# Edits to a helical minibinder against ClpS

The target was the ATP-dependent Clp protease adapter protein ClpS from an unclassified Candidatus Pelagibacter: MNNLLKLPKNIRKKKINAPKKIALYLLNDDFTSMDFVVKILIMYFNKHNHEAEKLMIKVHTYGKALCGIYSLDIGITKRNAVNKYSRDNSYPLKCISKKI

The starting design was an 87-residue minibinder: MKKKISKEIRKILKKMRKYKKVLDKLKKKYKKNPKIKRVLKRMKEMRKYVEKTKSSLEAKLKIAKLGLKFYKKELKRLKKLIKEEEQ

Predicted starting complex, target first:
């Protein structure tokens, strides 16, 4: 049953009205303390302490780590809150979003 | 089974502590290079973080392995920075 192979490619494109999801990542930098990254992961991304520690090390080892997947409005609000909180604490930690 | 995990954690921590002597010497030698100082500071921070982690042995082993992987990455970065300084 290869009905998908019979469809024009433009029909297989994205759903126009589907709710969009975004993935939030924390980016590595050389200045943000590891304790602060763990604090962000617990406070804003609801990670348990052990998982937050692993993600913190993954941020620093691999350059970034996925912190969560959210609806568009929740995710944008969370991204902005994390970035504002980081700047208020004088850290350059950056949270980015990617549409999925 | 728990003894094997604990032994592996101790082996990783011993490796990180063994590097401490070399890193302390590099800190003195390259004290005027801010990029090298930053890398050394981050490696010290990571070692202390792994040493202080309070979790089950299985979880601590995962943290220790990730910390050692971070160390290997930063050592490569450190070698590059030293090569640039000596040019």
């Amino acid at each position: 049953m290869n009905n998908l192979l019979k469809l024009p490619k433009n029909i297989r494109k994205k759903k126009i009205n589907a709710p969009k999801k975004i993935a939030l990542y924390l980016l590595n930098d050389d200045f943000t303390s590891m304790d602060f990254v763990v604090k962000i992961l617990i406070m804003y991304f609801n990670k348990h302490n052990h998982e937050a520690e692993k993600l913190m090390i993954k941020v620093h080892t691999y350059g970034k780590a996925l912190c969560g997947i959210y609806s568009l409005d929740i995710g944008i609000t969370k991204r902005n809150a994390v970035n504002k909180y980081s700047r208020d604490n004088s850290y350059p930690l950056k949270c980015i979003s990617k549409k999925i | 089974m728990k003894k094997k995990i604990s032994k592996e954690i101790r082996k990783i921590l011993k490796k990180m502590r063994k590097y401490k002597k070399v890193l302390d010497k590099l800190k003195k030698k390259y004290k005027k290079n801010p990029k090298i100082k930053r890398v050394l500071k981050r490696m010290k921070e990571m070692r202390k973080y792994v040493e202080k982690t309070k979790s089950s042995l299985e979880a601590k082993l995962k943290i220790a392995k990730l910390g050692l992987k971070f160390y290997k990455k930063e050592l490569k970065r450190l070698k590059k920075l030293i090569k640039e300084e000596e040019q």

The target site combined a loop, Asp29 to Ser33, with a helical surface. There, hydrophobic Met34, Val38, Met56 and Ile57 lay among charged Asp35, Glu53, Lys54 and Lys58 and polar His50, His60, Thr61 and Tyr62. The binder faced this site with helices 2 and 3. Structures and binding outcomes were all computed, and nothing was measured.

## Step 1: p.Thr53Val, p.Lys62Pro, p.Leu66Phe

The predicted effect of these edits was strongly unfavorable for binding. In the starting design, binder Leu66 had rested against target Lys54, Ile57 and Lys58, but the variant could not be placed reliably. Proline removed a positive charge near target Lys54, yet it lacks a backbone amide hydrogen and may have disrupted helix 3. The starting design remained the current lead.

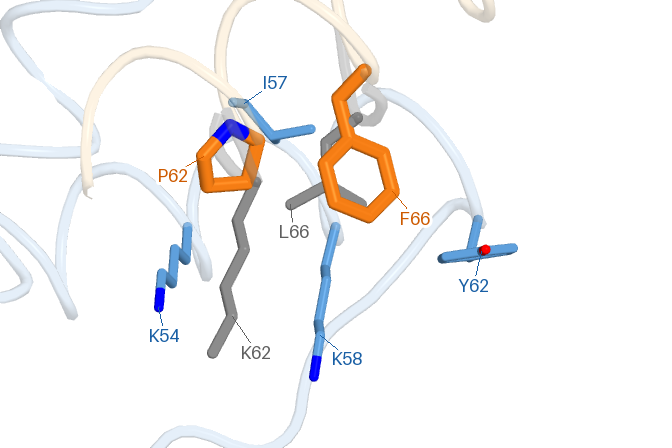
Edits p.Leu66Phe and p.Lys62Pro, with old side chains in gray, new ones in orange, and target Lys54, Ile57, Lys58 and Tyr62 in blue. The close-ups each come from a single predicted structure, whose polar contacts are dashed; the text goes by what most predictions agree on, which may be fewer bonds.

## Step 2: p.Glu45Val, p.Thr53Ile, p.Leu66Phe

The binder was changed at three positions, and a large impairment of predicted binding followed. No dependable complex emerged. Binder Glu45 had hydrogen-bonded to the backbone of target Met34, which a valine side chain cannot do. The rigid ring of binder Phe66 may also have fitted poorly beside target Ile57.

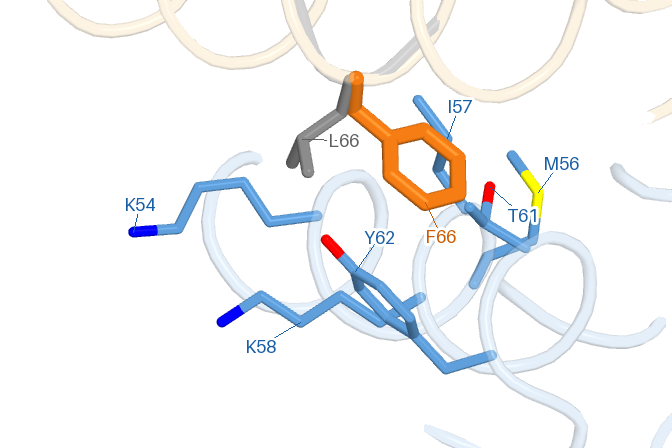
Edit p.Leu66Phe, overlaid on the earlier pose, near target Lys54, Ile57 and Lys58.

## Step 3: p.Arg42Leu, p.Leu66Gln, p.Phe70Leu

With these edits in place, the binder was predicted to fall far short of the current lead, and its position became uncertain. Binder Arg42 had hydrogen-bonded to target His60 and the backbone of target Asp29 and Thr32, bonds unavailable to leucine. The other edits put a polar group where the binder had met target Ile57 and removed the ring that had met target His60 and Thr61.

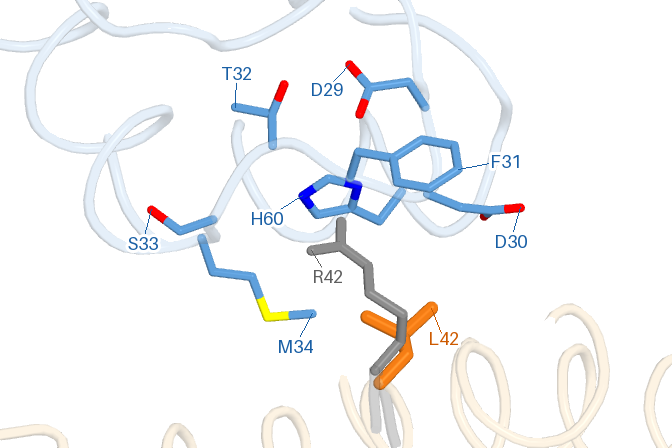
Edit p.Arg42Leu, overlaid on the earlier pose, near target Asp29, Thr32 and His60.

## Step 4: p.Arg38Phe, p.Ser55Tyr, p.Ile63Met

Swapping in these residues gave a much weaker binder in the prediction. Binder Phe38 still lay against target Asp30 and Phe31, but offered the acidic loop no positive charge. Binder Met63 traded target Ile57 for Lys54, and binder Tyr55 settled against target His50 while binder Ala59 lost that contact. The bond from binder Glu45 to target Met34 also disappeared, and new hydrogen bonds elsewhere apparently did not compensate.

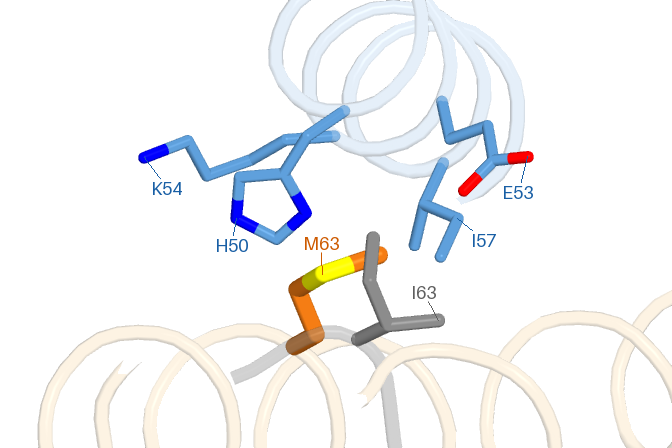
Edit p.Ile63Met beside target His50, Glu53, Lys54 and Ile57.

## Step 5: p.Tyr49Phe, p.Lys52Arg, p.Lys73Val

The predicted effect was favorable for binding, and all three edits were carried forward. Binder Phe49 kept the tyrosine's contacts with target Val38, Glu53 and Met56, plausibly suiting this largely nonpolar patch without the hydroxyl. Binder Arg52 formed a salt bridge with target Asp35, where lysine had found no lasting partner. Binder Val73 gave up a hydrogen bond to the backbone of target His60. No edit could be credited alone.

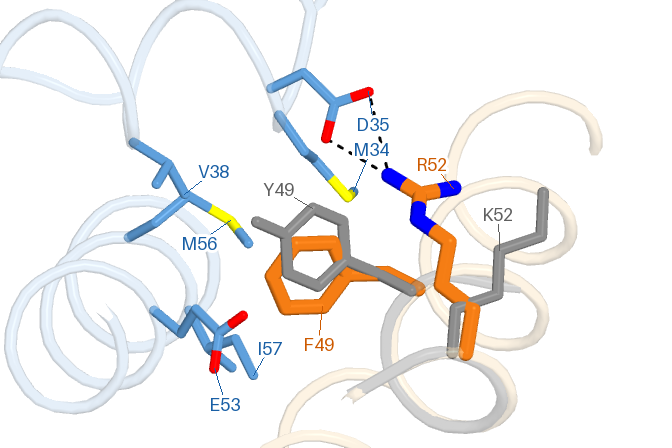
Edits p.Tyr49Phe and p.Lys52Arg beside target Asp35, Val38, Glu53 and Met56.

## Step 6: p.Arg42Lys, p.Arg52Asn, p.Val73Lys

These changes brought a severe impairment of modelled binding. Binder Lys42 kept hydrogen bonds to target Thr32 and His60 but lost the one to Asp29, perhaps because a single amine spans fewer acceptors than arginine's broad guanidinium group. Binder Asn52 lost the salt bridge to target Asp35, and the restored Lys73 contacted target Thr61 without recovering its earlier hydrogen bond.

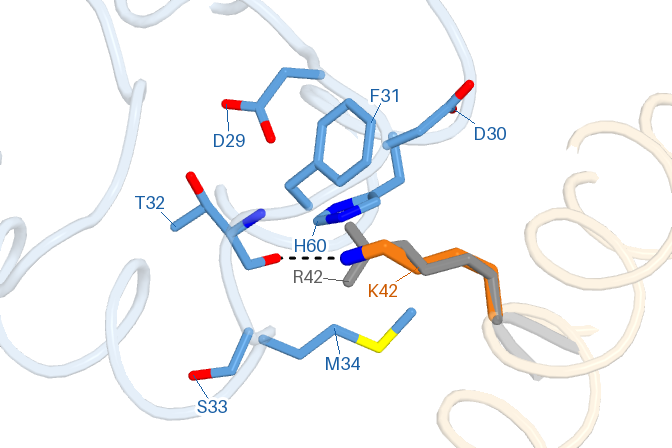
Edit p.Arg42Lys beside target Asp29, Asp30, Thr32 and His60.

## Step 7: p.Arg38Tyr, p.Glu45Gln, p.Thr53Val

Carrying these edits, the binder was predicted to underperform the current lead by a wide margin. Binder Tyr38 gained hydrogen bonds to target Asp29 and Asp30 but left Phe31, and binder Val53 leaned on target Glu53. Binder Gln45 lost the backbone bond to target Met34, binder Arg77 its salt bridge to target Asp30, and binder Ile63 its contact with target Ile57. These losses seemed to outweigh the gains.

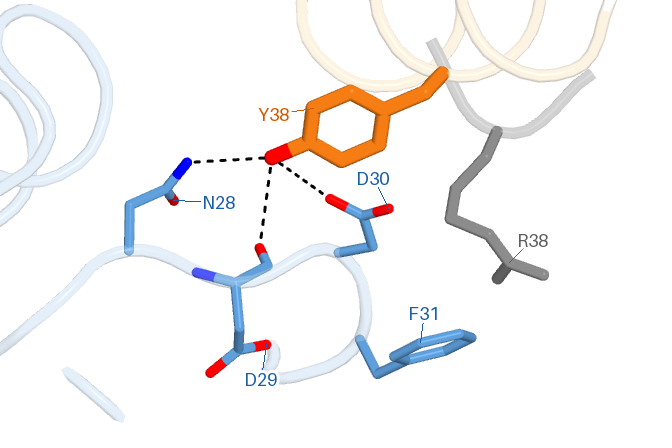
Edit p.Arg38Tyr beside target Asp29, Asp30 and Phe31.

## Step 8: p.Arg38Trp, p.Phe49Ser, p.Ala59Gly

After these swaps, predicted binding ended up far weaker, with no trustworthy placement. Serine was probably too small and polar to replace binder Phe49 against target Val38 and Met56. Tryptophan removed a positive charge beside target Asp30, while glycine removed the methyl group that had met target His50 and may have loosened helix 3.

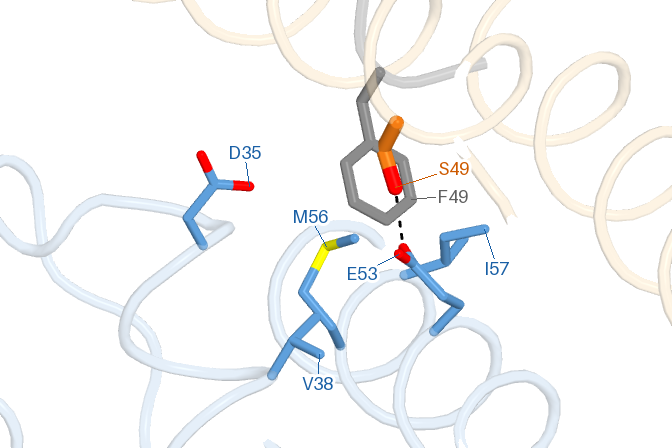
Edit p.Phe49Ser with target Val38, Glu53 and Met56.

## Step 9: p.Glu45Asp, p.Leu66Phe, p.Arg77His

The computed effect was highly unfavorable for binding, and the complex could not be modelled with confidence. Aspartate kept the charge of binder Glu45 but may have been too short to reach the backbone of target Met34. Histidine, mostly neutral, was unlikely to preserve the salt bridge from binder Arg77 to target Asp30. Binder Phe66 again added bulk at the interface.

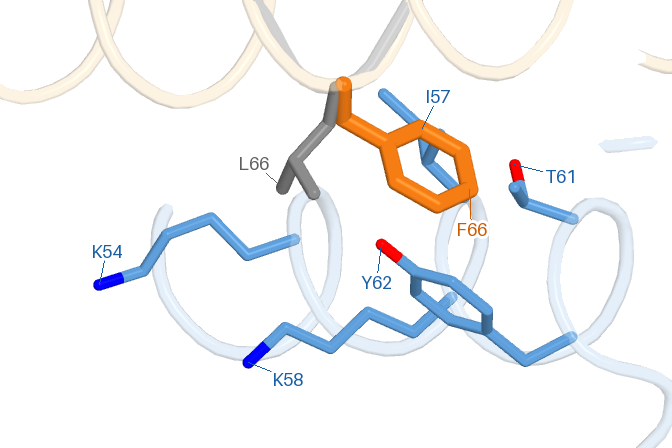
Edit p.Leu66Phe, overlaid on the earlier pose, near target Ile57, Lys58 and Thr61.

## Step 10: p.Phe49Leu, p.Leu66Phe, p.Lys69Arg

What followed from these changes was a large drop in predicted binding, with no reliable arrangement of the two chains. Binder Leu49 offered less surface for target Val38 and Met56, and binder Arg69 enlarged the cationic group next to target Tyr62. Every variant carrying binder Phe66 had fared similarly, suggesting a poor fit, although that edit was never tested alone.

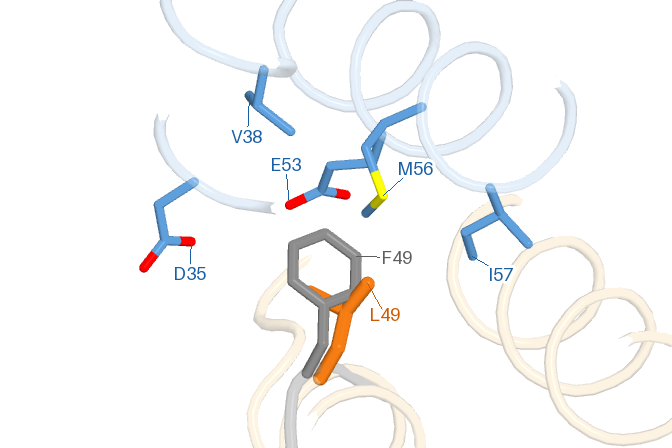
Edit p.Phe49Leu, overlaid on the earlier pose, near target Val38, Glu53 and Met56.

## Step 11: p.Ser56Pro, p.Lys69Glu, p.Glu84Lys

With these edits, the binder was predicted to outbind the current lead, and replaced it. Binder Pro56 grazed target His50 and may have stiffened the loop between helices 2 and 3, where binder Thr53 gained a hydrogen bond to target Glu53. Binder Glu69 stayed against target Tyr62, and binder Lys84 had no lasting partner. The binder also lost the Arg52 salt bridge and the contact from Ile63 to target Ile57, so the contacts did not fully explain the gain.

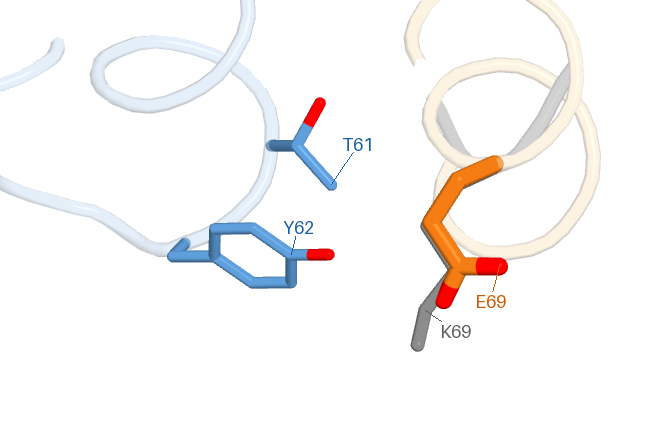
Edit p.Lys69Glu beside target Thr61 and Tyr62.

## Step 12: p.Lys32Asn, p.Lys54Asp, p.Ser55Ala

Swapping in these loop residues left a far weaker predicted binder, whose position was unresolved. Alanine removed the hydroxyl of binder Ser55, which had hydrogen-bonded to target Glu53. Neither binder lysine had made a persistent contact, so the cause was unclear. The new binder Asp54 might have altered the loop or repelled target Glu53.

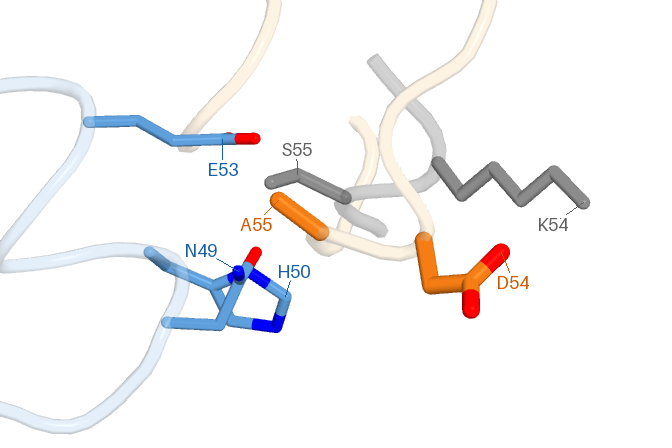
Edits p.Ser55Ala and p.Lys54Asp, overlaid on the earlier pose, near target Asn49, His50 and Glu53.

## Step 13: p.Lys41Arg, p.Lys60Tyr, p.Glu86Asp

The predicted effect was about neutral for binding, and the edits were not retained. Binder Arg41 reached the backbone of target Asp30 with a hydrogen bond, and binder Arg38 gained a salt bridge to the same residue. Binder Tyr60 and Asp86 did not engage the target. The added polar contacts may have done little more than replace interactions with water.

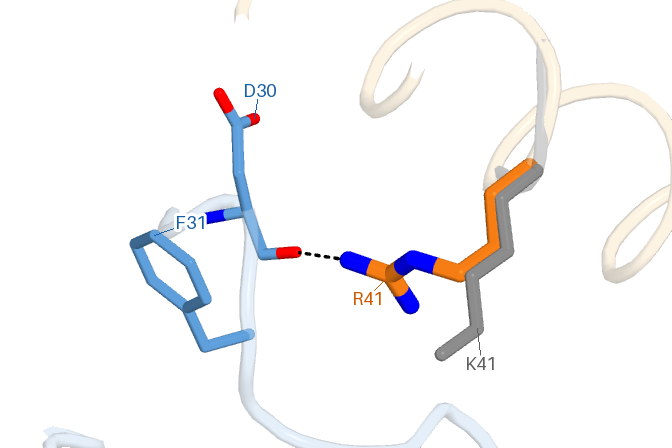
Edit p.Lys41Arg beside target Asp30 and Phe31.

## Step 14: p.Pro56Asp, p.Lys62Glu, p.Val73Lys

These changes had essentially no net effect on modelled binding, so the current lead stood. Binder Glu62 turned a like-charge pairing with target Lys54 into a salt bridge and hydrogen-bonded to target His50. Binder Lys73 met target Thr61 and Tyr62, and binder Arg52 regained target Asp35. However, in the binder loop now carrying Asp56, Thr53 and Ser55 lost their bonds to target Glu53, possibly cancelling the gains.

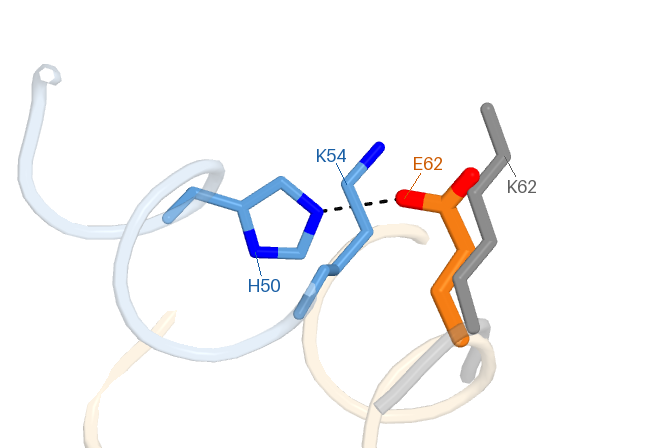
Edit p.Lys62Glu beside target His50 and Lys54.

## Step 15: p.Glu8Lys, p.Leu13Lys, p.Ser55Ala

With these edits in place, the binder was predicted to roughly match the current lead, which was kept. The helix 1 edits made no lasting target contact. Binder Ala55 exchanged the hydrogen bond to target Glu53 for contact with target His50. That bond therefore seemed dispensable here, pointing to the lysine edits, or the combination, as the problem in step 12.

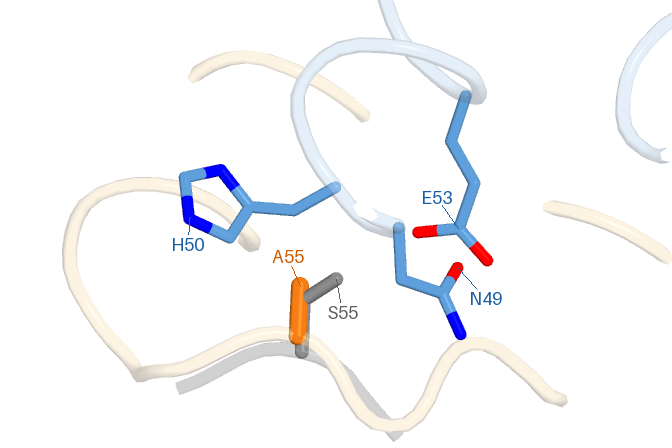
Edit p.Ser55Ala beside target Asn49, His50 and Glu53.

## Step 16: p.Thr53Ser, p.Pro56Ser, p.Ile63Phe

These swaps produced a much weaker binder in the model. Binder Ser53 lost the hydrogen bond to target Glu53 despite retaining a hydroxyl, and both serines may have made the loop more flexible. Binder Phe63 reached target His50 and Ile57 as well as Glu53 and Lys54, but the broader contact did not rescue the variant.

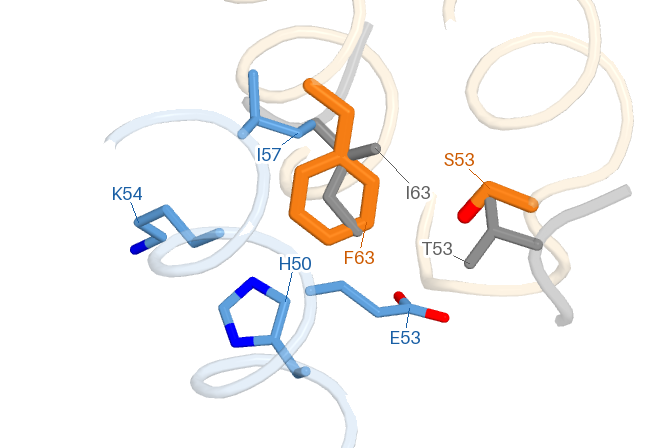
Edits p.Ile63Phe and p.Thr53Ser beside target His50, Glu53, Lys54 and Ile57.

## Step 17: p.Arg38Tyr, p.Met46Tyr, p.Val73Asn

The expected effect on binding was strongly unfavorable, and no credible complex was obtained. Flexible binder Met46 had fitted against target Met34 and Ile57, where a rigid tyrosine may have been too bulky. Binder Tyr38 again removed a positive charge beside the acidic target loop. Binder Val73 had only brushed target Thr61, leaving little contact for asparagine to lose.

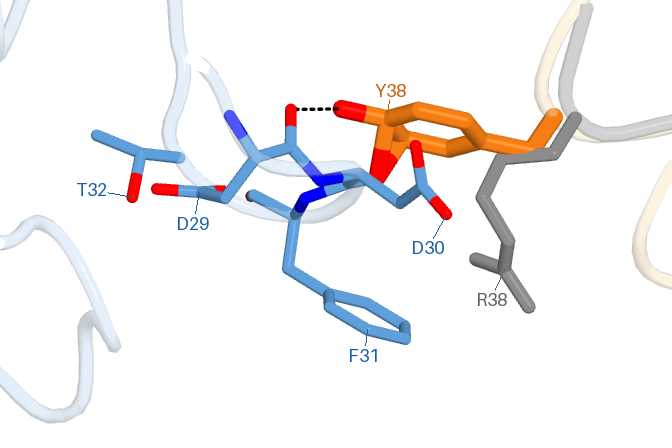
Edit p.Arg38Tyr with target Asp29, Asp30, Phe31 and Thr32.

## Step 18: p.Phe49Met, p.Ile63Phe, p.Phe70Trp

Changing these hydrophobic residues impaired predicted binding. Binder Met49 moved from target Val38, Glu53 and Met56 to Met34 and Asp35. Binder Phe63 reached target Met56 and Ile57, and binder Trp70 added target Met34. Meanwhile, binder Leu66 lost target Lys58 and binder Glu69 lost target Tyr62, suggesting that the larger rings had shifted helix 3.

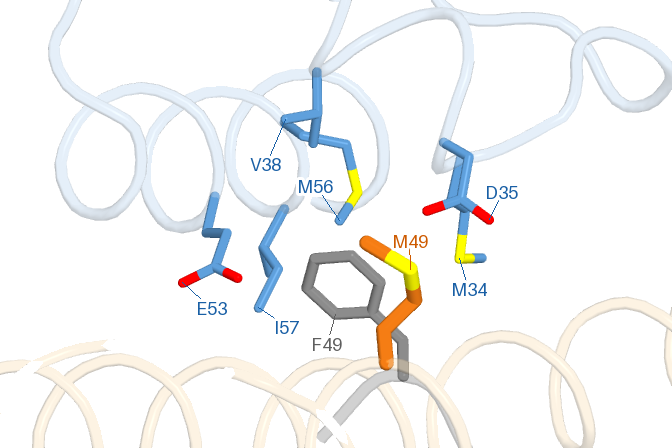
Edit p.Phe49Met beside target Met34, Asp35, Val38 and Met56.

## The resulting design

The design from step 11 was the best overall and was predicted to bind far better than the start. It carried p.Tyr49Phe, p.Lys52Arg, p.Ser56Pro, p.Lys69Glu, p.Lys73Val and p.Glu84Lys, and its interface was modelled with confidence.

Its sequence was: MKKKISKEIRKILKKMRKYKKVLDKLKKKYKKNPKIKRVLKRMKEMRKFVERTKSPLEAKLKIAKLGLEFYKVELKRLKKLIKKEEQ

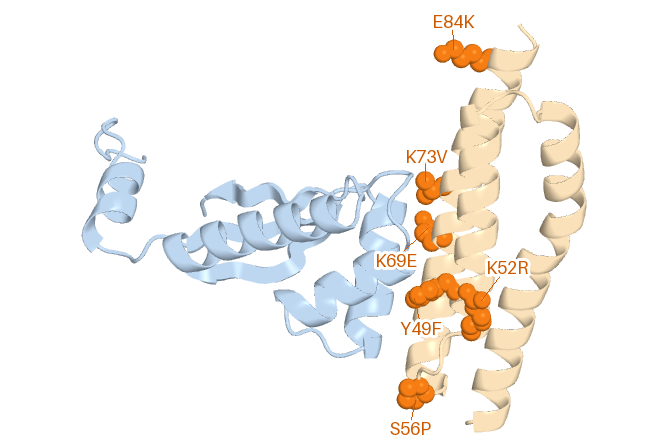
The final complex, with the target in pale blue, the binder in pale orange and side chains that differ from the start as orange spheres.

## What the predictions favored

Because edits came in groups, preferences at single positions remained inferences. Against the acidic target loop, the predictions favored arginine at binder positions 38, 42 and 77, with Arg42 bonding to the target backbone. Nearby, they favored binder Glu45 for its bond to target Met34.

The target's helical surface was best served by flexible methionine at binder position 46, phenylalanine at 49 and 70, and branched aliphatic residues at 63 and 66. The favored binder loop combined Pro56 with a hydrogen bond from Thr53 to target Glu53. Binder positions 55, 62, 69 and 73 tolerated some variation, including charge reversal at 62 and 69.

The predictions argued against aromatic residues at binder positions 38, 46, 63 and 66, shorter side chains at 42 and 45, loss of the ring at 49, and proline or glycine within helix 3. Extra polar contacts alone did not reliably improve predicted binding.